The target is a minor capsid protein from Bacillales.

Target sequence: MTLDFMLKLNQLINSLDLYAPCKIGVLGEEESLSIMSMPGGEETVYFDGVRDKDYQVQVNAKSRNHNNCFNALTTIYQTLENLTDLPSDNGSYDFQGITTQSLPSLVMQDEDGFFIYQLSISAKITIYEGVS

Starting minibinder: NNVNGEEVTVRLRVDEENAFIEVEIRRPDGEVVVVFIMRLPLDRIRRNPEAHVRMVRRRLERLKDMLTPEVIEEGIREFRELVAELQ

Here is the predicted structure of the unmutated complex.
């Protein structure tokens, strides 16, 4: 059973109809959005192998228009702050909630003039055995 | 009693920030072991109570080799009482 949390998060973000589609992984060459799992976060392992995990996620926005980046990440931030459920399709996890670790901020401008903005979140999820 | 002759019950422990769901295991020789199986922040329970009831049920049902259906339903009932108190 594969952990589908990032797929569910990506689907939610794409439902917001932002300036570009969101992908899991690295940013594209042009106008793009991405989410990426990050190392770290607290984990509690229970006696039967079930785990509670602070699942760390970075949301990245790339655009030649910095307002696109900031507005997209602000919309994502507001949606996630109010999110009460994000159910798994395959039972690989249960969702407890999301907290924002950082507000949207500019990280860099690349050589082609694209601004790159970042938002960091932590999702508390319960992960069931057999997921990777 | 479960298949190993153990008496197993579910209990709820609550502090200022969290609800802990625990399983108490009484072995045939009289030994008692308590393990916790779930920690749920109270603020998150308040935000979506019914999702947490479903989550607790799923968690208890993964232990159905240890827990009878009656014990599972009692655990759910105790958790629903907590949810009602948090509203």
């Amino acid at each position: 059973m594969t952990l589908d949390f990032m797929l569910k998060l990506n689907q939610l973000i794409n439902s917001l109809d932002l300036y570009a589609p969101c992908k899991i992984g690295v940013l594209g060459e042009e106008e793009s959005l991405s989410i990426m799992s990050m190392p770290g976060g607290e984990e509690t392992v229970y006696f039967d192998g079930v785990r509670d995990k602070d699942y760390q996620v970075q949301v990245n926005a790339k655009s030649r228009n910095h307002n696109n980046c900031f507005n997209a990440l602000t919309t994502i931030y507001q949606t996630l702050e109010n999110l009460t459920d994000l159910p798994s399709d395959n039972g690989s996890y249960d969702f407890q909630g999301i907290t924002t670790q950082s507000l949207p901020s500019l990280v860099m401008q690349d050589e082609d003039g694209f601004f790159i903005y970042q938002l960091s979140i932590s999702a508390k999820i319960t992960i069931y055995e057999g997921v990777s | 009693n479960n298949v190993n002759g153990e008496e197993v019950t579910v209990r709820l422990r609550v502090d200022e920030e969290n609800a802990f769901i625990e399983v108490e295991i009484r072995r045939p020789d009289g030994e008692v072991v308590v393990v916790f199986i779930m920690r749920l922040p109270l603020d998150r329970i308040r935000r979506n109570p019914e999702a947490h009831v479903r989550m607790v049920r799923r968690r208890l049902e993964r232990l159905k080799d240890m827990l009878t259906p009656e014990v599972i339903e009692e655990g759910i009932r105790e958790f629903r009482e907590l949810v009602a108190e948090l509203q």

All structures, and all gains, losses and neutral effects, are computed rather than measured.

## Trial 1: R44F

Per the model, binding after R44F moves sharply upward relative to the starting design. In the binder's first helix, Arg44 rests against target Gln96 and Gly97, whereas Phe44 also reaches Ile98, Thr99 and Lys124. Binder Pro41 now meets target Lys124, binder His52 meets Gln96, and binder Arg47 hydrogen-bonds to the Ile98 backbone. A hydrophobic ring probably suits this strand surface better than a positive charge near Lys124. This variant becomes the baseline.

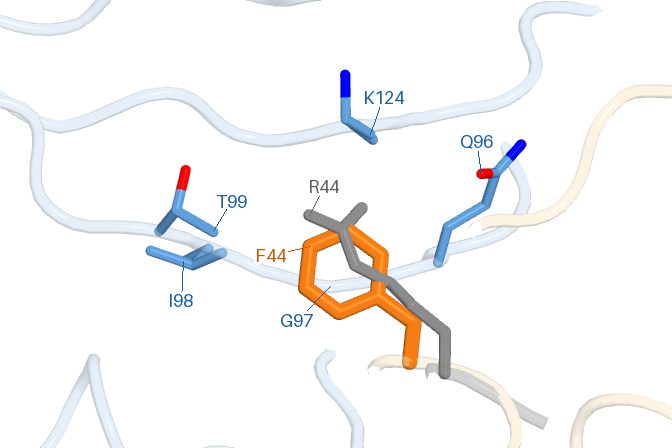
R44F beside target Gln96 to Thr99 and Lys124, with the old side chain gray, the new one orange and target residues blue. The close-ups each come from a single predicted structure, whose polar contacts are dashed; the text goes by what most predictions agree on, which may be fewer bonds.

## Trial 2: F44K

The mutation evaluated is F44K, and the result is a much looser predicted binder than the baseline. Lys44 touches only target Gly97, and the supporting contacts from binder Pro41, Arg47 and His52 disappear. Lost packing and the return of positive charge are the likely causes. Phe44 stays.

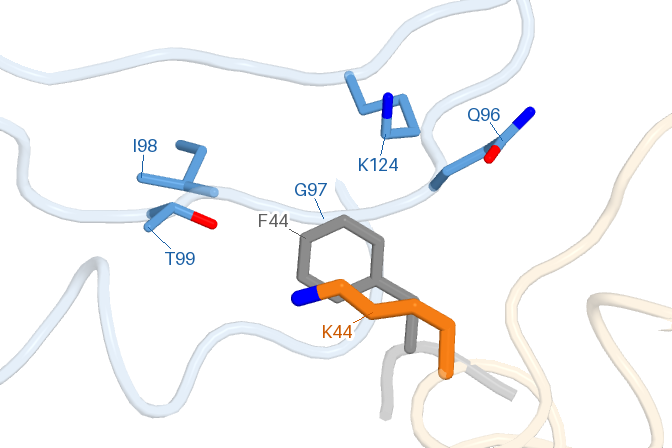
F44K beside target Gln96 to Thr99 and Lys124.

## Trial 3: F44S

F44S is expected to weaken the complex greatly. Serine contacts only target Gln96, hydrogen-bonding to its backbone, while binder Arg47 and His52 lose their contacts. The new bond apparently cannot replace the ring's broad coverage, and the mutation is dropped.

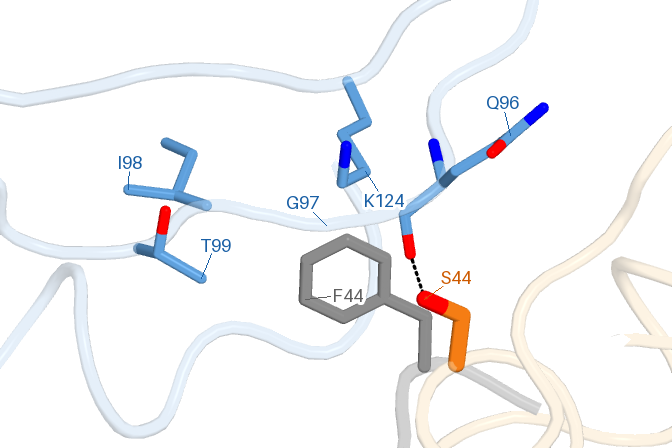
F44S with target Gln96 to Thr99 and Lys124.

## Trial 4: F44T

In the model, F44T appears unfavorable to binding when placed in the baseline. Thr44 lies against target Gln96 alone. The neighboring binder residues keep their contacts, which may partly explain why the loss is smaller than with serine. Phe44 is retained.

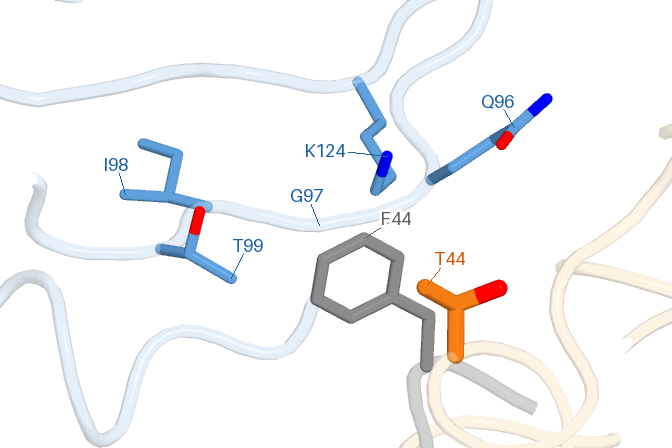
F44T near target Gln96 to Thr99 and Lys124.

## Trial 5: R59F

The R59F change seems to hurt predicted binding severely. Arg59, in the binder's second helix, forms a salt bridge with target Asp48 and leans on Val50. Phenylalanine cannot supply that charge pairing, a plausible cause, although the variant has no reliable modelled placement to inspect. Arg59 stays.

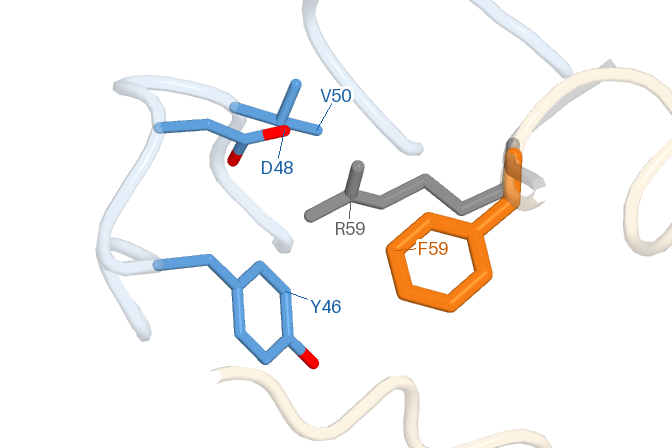
R59F laid onto the earlier design's pose, with target Tyr46, Asp48 and Val50.

## Trial 6: N48E

Computed binding after N48E moves downward from the baseline. Asn48, in the loop between the binder's first two helices, hydrogen-bonds to the backbone of target Thr84. Glu48 still touches Thr84 but loses the bond, perhaps because its longer, charged side chain lacks a hydrogen-bond donor. Asn48 is kept.

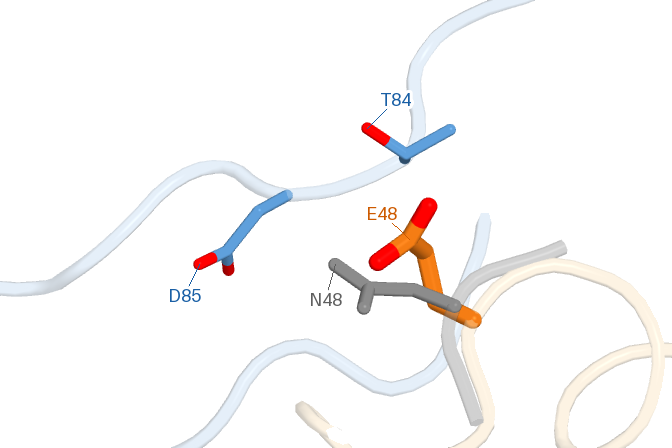
N48E beside target Thr84 and Asp85.

## Trial 7: F44L

With F44L under evaluation, the binder is predicted to hold the target about as tightly as the baseline. Leu44 still covers target Gln96, Gly97 and Lys124, though not Ile98 or Thr99. This suggests that hydrophobic bulk matters more here than aromaticity. The baseline keeps Phe44.

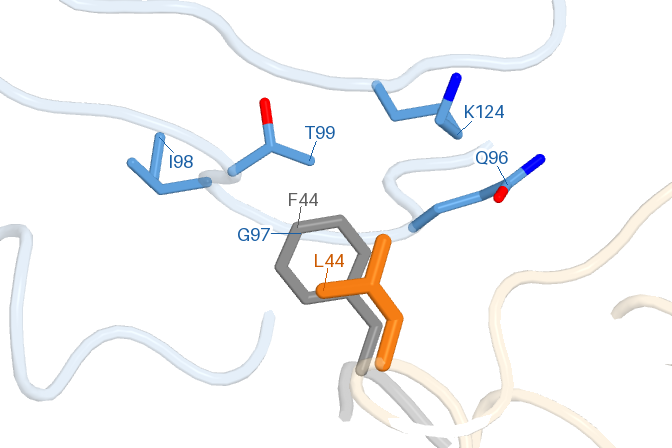
F44L with target Gln96 to Thr99 and Lys124.

## Trial 8: F44D

F44D is expected to weaken the complex substantially. Asp44 forms a salt bridge with target Lys124 but leaves Gln96 to Thr99. Binder Asn48 and Arg54 gain hydrogen bonds to the target backbone, while binder Pro41 and Leu63 lose contact with target Lys124 and Phe47, respectively. The polar gains seem a poor exchange for hydrophobic packing, and Phe44 stays.

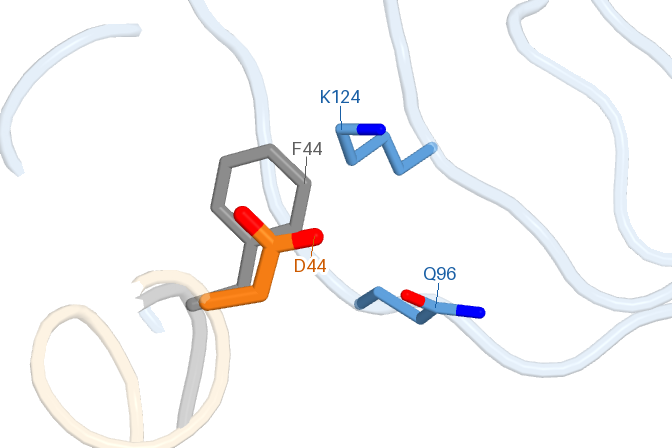
F44D with target Gln96 and Lys124, the old binder laid onto the new pose.

## Trial 9: R59P

Placed in the baseline, R59P appears strongly unfavorable to predicted binding. Proline cannot form the salt bridge to target Asp48 and may also distort the binder's second helix. The modelled complex is too uncertain to assign new contacts, and the mutation is set aside.

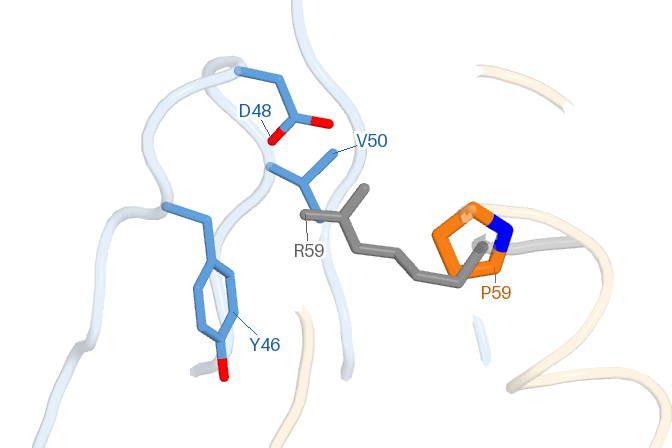
R59P laid onto the earlier design's pose, with target Tyr46, Asp48 and Val50.

## Trial 10: M55L

The M55L change seems to do essentially nothing to computed binding. Met55, in the binder's second helix, touches target Asp94 and Gln96, while leucine reaches only Asp94. Its contact with Gln96 therefore looks dispensable. Met55 remains.

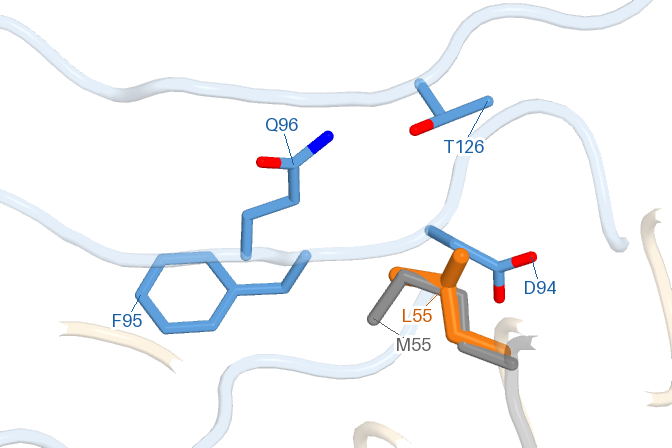
M55L beside target Asp94, Phe95, Gln96 and Thr126.

## Trial 11: I37L

Per the model, binding after I37L moves neither up nor down appreciably. Both side chains sit against target Phe47 from the binder's third strand, so either hydrophobic shape seems adequate. Ile37 is retained.

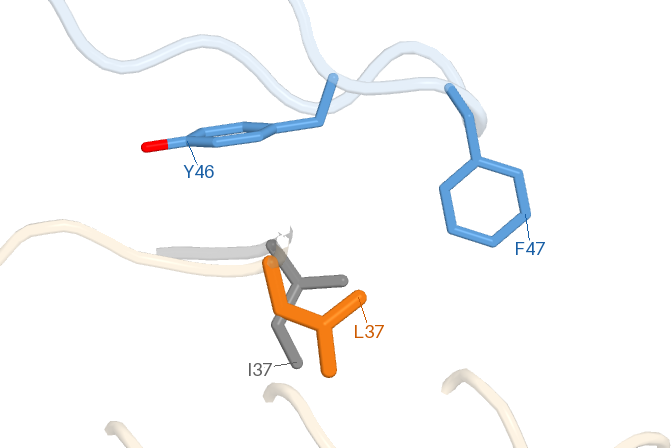
I37L beside target Tyr46 and Phe47.

## Trial 12: R59Y

This trial evaluates R59Y, and the resulting binder is predicted to be far looser than the baseline. Tyrosine offers a hydroxyl, but that probably cannot replace a positive charge opposite target Asp48. No dependable binding arrangement emerges, and Arg59 stays.

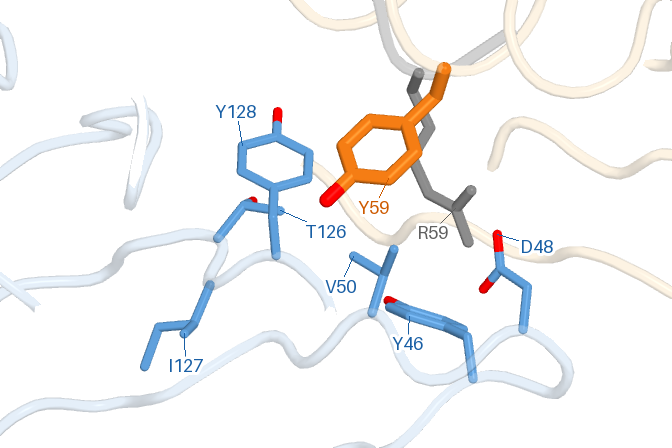
R59Y laid onto the earlier design's pose, with target residues including Asp48, Val50 and Tyr128.

## Trial 13: R59W

R59W is expected to weaken the complex markedly, and the variant again cannot be placed with confidence. Tryptophan's bulk may contribute, but every replacement tried here removes the charge that pairs with target Asp48, the simplest shared explanation. The baseline is unchanged.

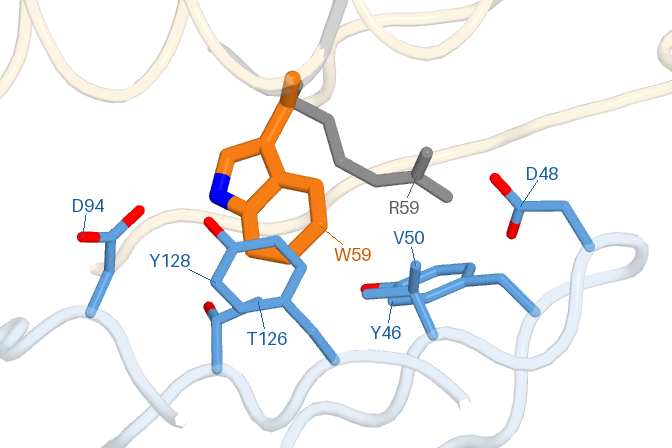
R59W laid onto the earlier design's pose, with target residues including Asp48, Val50 and Asp94.

## Trial 14: R47W

In the model, R47W seems unfavorable to binding. Arg47, in the binder's first helix, hydrogen-bonds to the backbone of target Ile98. Trp47 instead rests on target Thr84, and binder His52 loses its contact with target Gln96. The new packing apparently does not repay these losses, and Arg47 is kept.

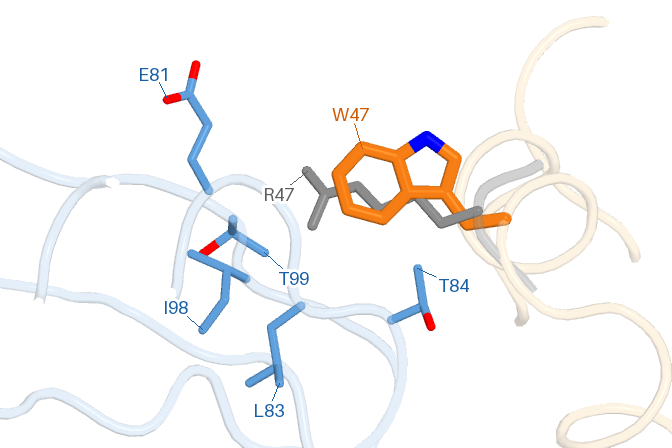
R47W with target Glu81, Leu83, Thr84, Ile98 and Thr99.

## Trial 15: L40Y

The L40Y change seems to help predicted binding. Both leucine and tyrosine contact target Gln96 from the binder's third strand, so the differences lie elsewhere. Binder Arg59 gains a salt bridge with target Asp52 and contact with Tyr46, and binder Phe36 reaches target Phe47. Meanwhile, binder Val35 and Ile37 leave Phe47, and binder Arg39 loses its backbone hydrogen bond to Tyr46. These mixed shifts do not clearly explain the gain. L40Y joins R44F in the baseline.

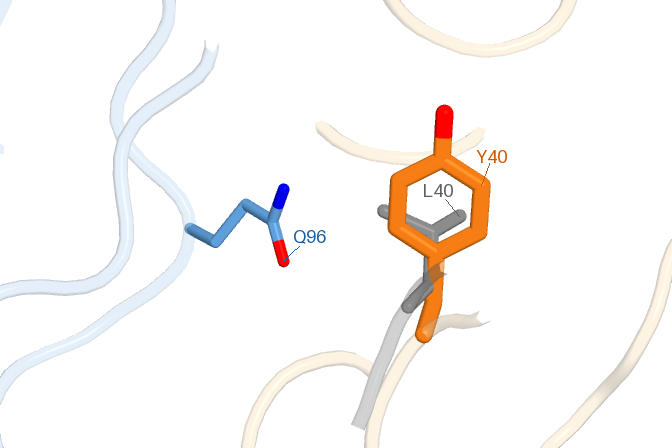
L40Y beside target Gln96.

## Trial 16: F36Q

Modelled binding after F36Q moves upward relative to the baseline. On the binder's third strand, Phe36 touches target Tyr46 and Phe47, while Gln36 touches only Tyr46. Binder Val35 and Ile37 return to Phe47, and binder Met38 meets Tyr46. However, binder Arg59 loses target Tyr46 and Asp52, and binder Met55 loses target Gln96. The slimmer side chain may let the strand settle against the target's aromatic pair. F36Q is carried forward.

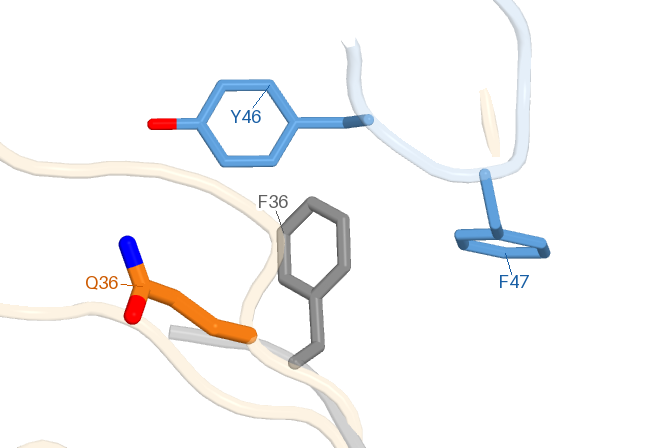
F36Q beside target Tyr46 and Phe47.

## Trial 17: R39K

The mutation evaluated is R39K, and predicted binding is about as tight as the baseline's. Arg39, on the binder's third strand, makes a backbone hydrogen bond to target Tyr46 but lies near the like-charged Lys124. Lys39 only grazes target Tyr46, Asp52 and Gln96. Binder Gln36 and Met38 lose Tyr46, while binder Arg59 gains target Tyr128. Reduced repulsion may offset the lost contacts. Arg39 stays.

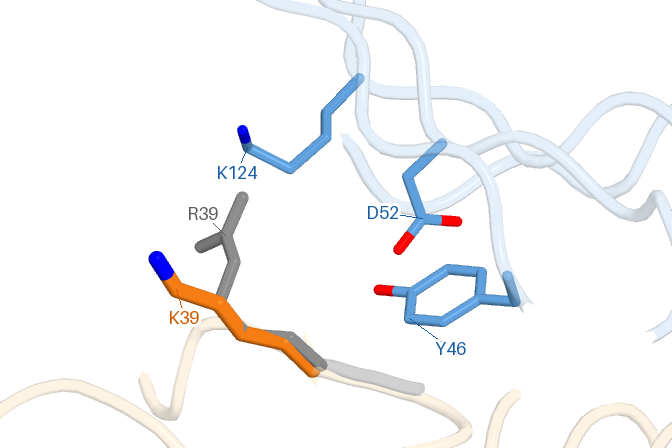
R39K with target Tyr46, Asp52 and Lys124.

## Final design and target preferences

The best design carries F36Q/L40Y/R44F and is predicted to bind far better than the start, with a confidently modelled interface.

Final sequence: NNVNGEEVTVRLRVDEENAFIEVEIRRPDGEVVVVQIMRYPLDFIRRNPEAHVRMVRRRLERLKDMLTPEVIEEGIREFRELVAELQ

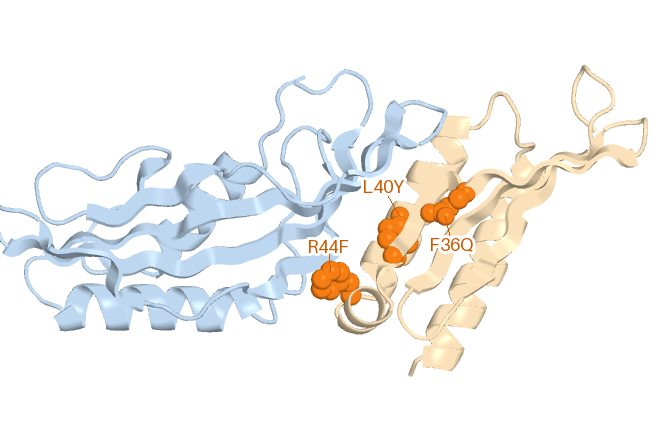
The final complex, with the target pale blue, the binder pale orange and the F36Q/L40Y/R44F side chains as orange spheres.

The predictions favor a large hydrophobic residue, phenylalanine or leucine, at binder position 44, covering target Gln96, Gly97 and Lys124. They also favor arginine at binder position 59, opposite target Asp48. Binder Arg47 and Asn48 appear useful for their hydrogen bonds to the target backbone, though each is tested against only one replacement.

Along the binder's third strand, tyrosine is preferred to leucine at position 40 and glutamine to phenylalanine at 36, with hydrophobic neighbors against target Phe47. Conservative swaps at binder positions 37, 39 and 55 are tolerated. Binder Arg58 and Arg62 pair with acidic target residues, and binder Leu63 and Met66 flank Phe47, but these four are untested.

The predictions disfavor charged or small polar residues at binder position 44, aromatics or proline at 59, tryptophan at 47 and glutamate at 48.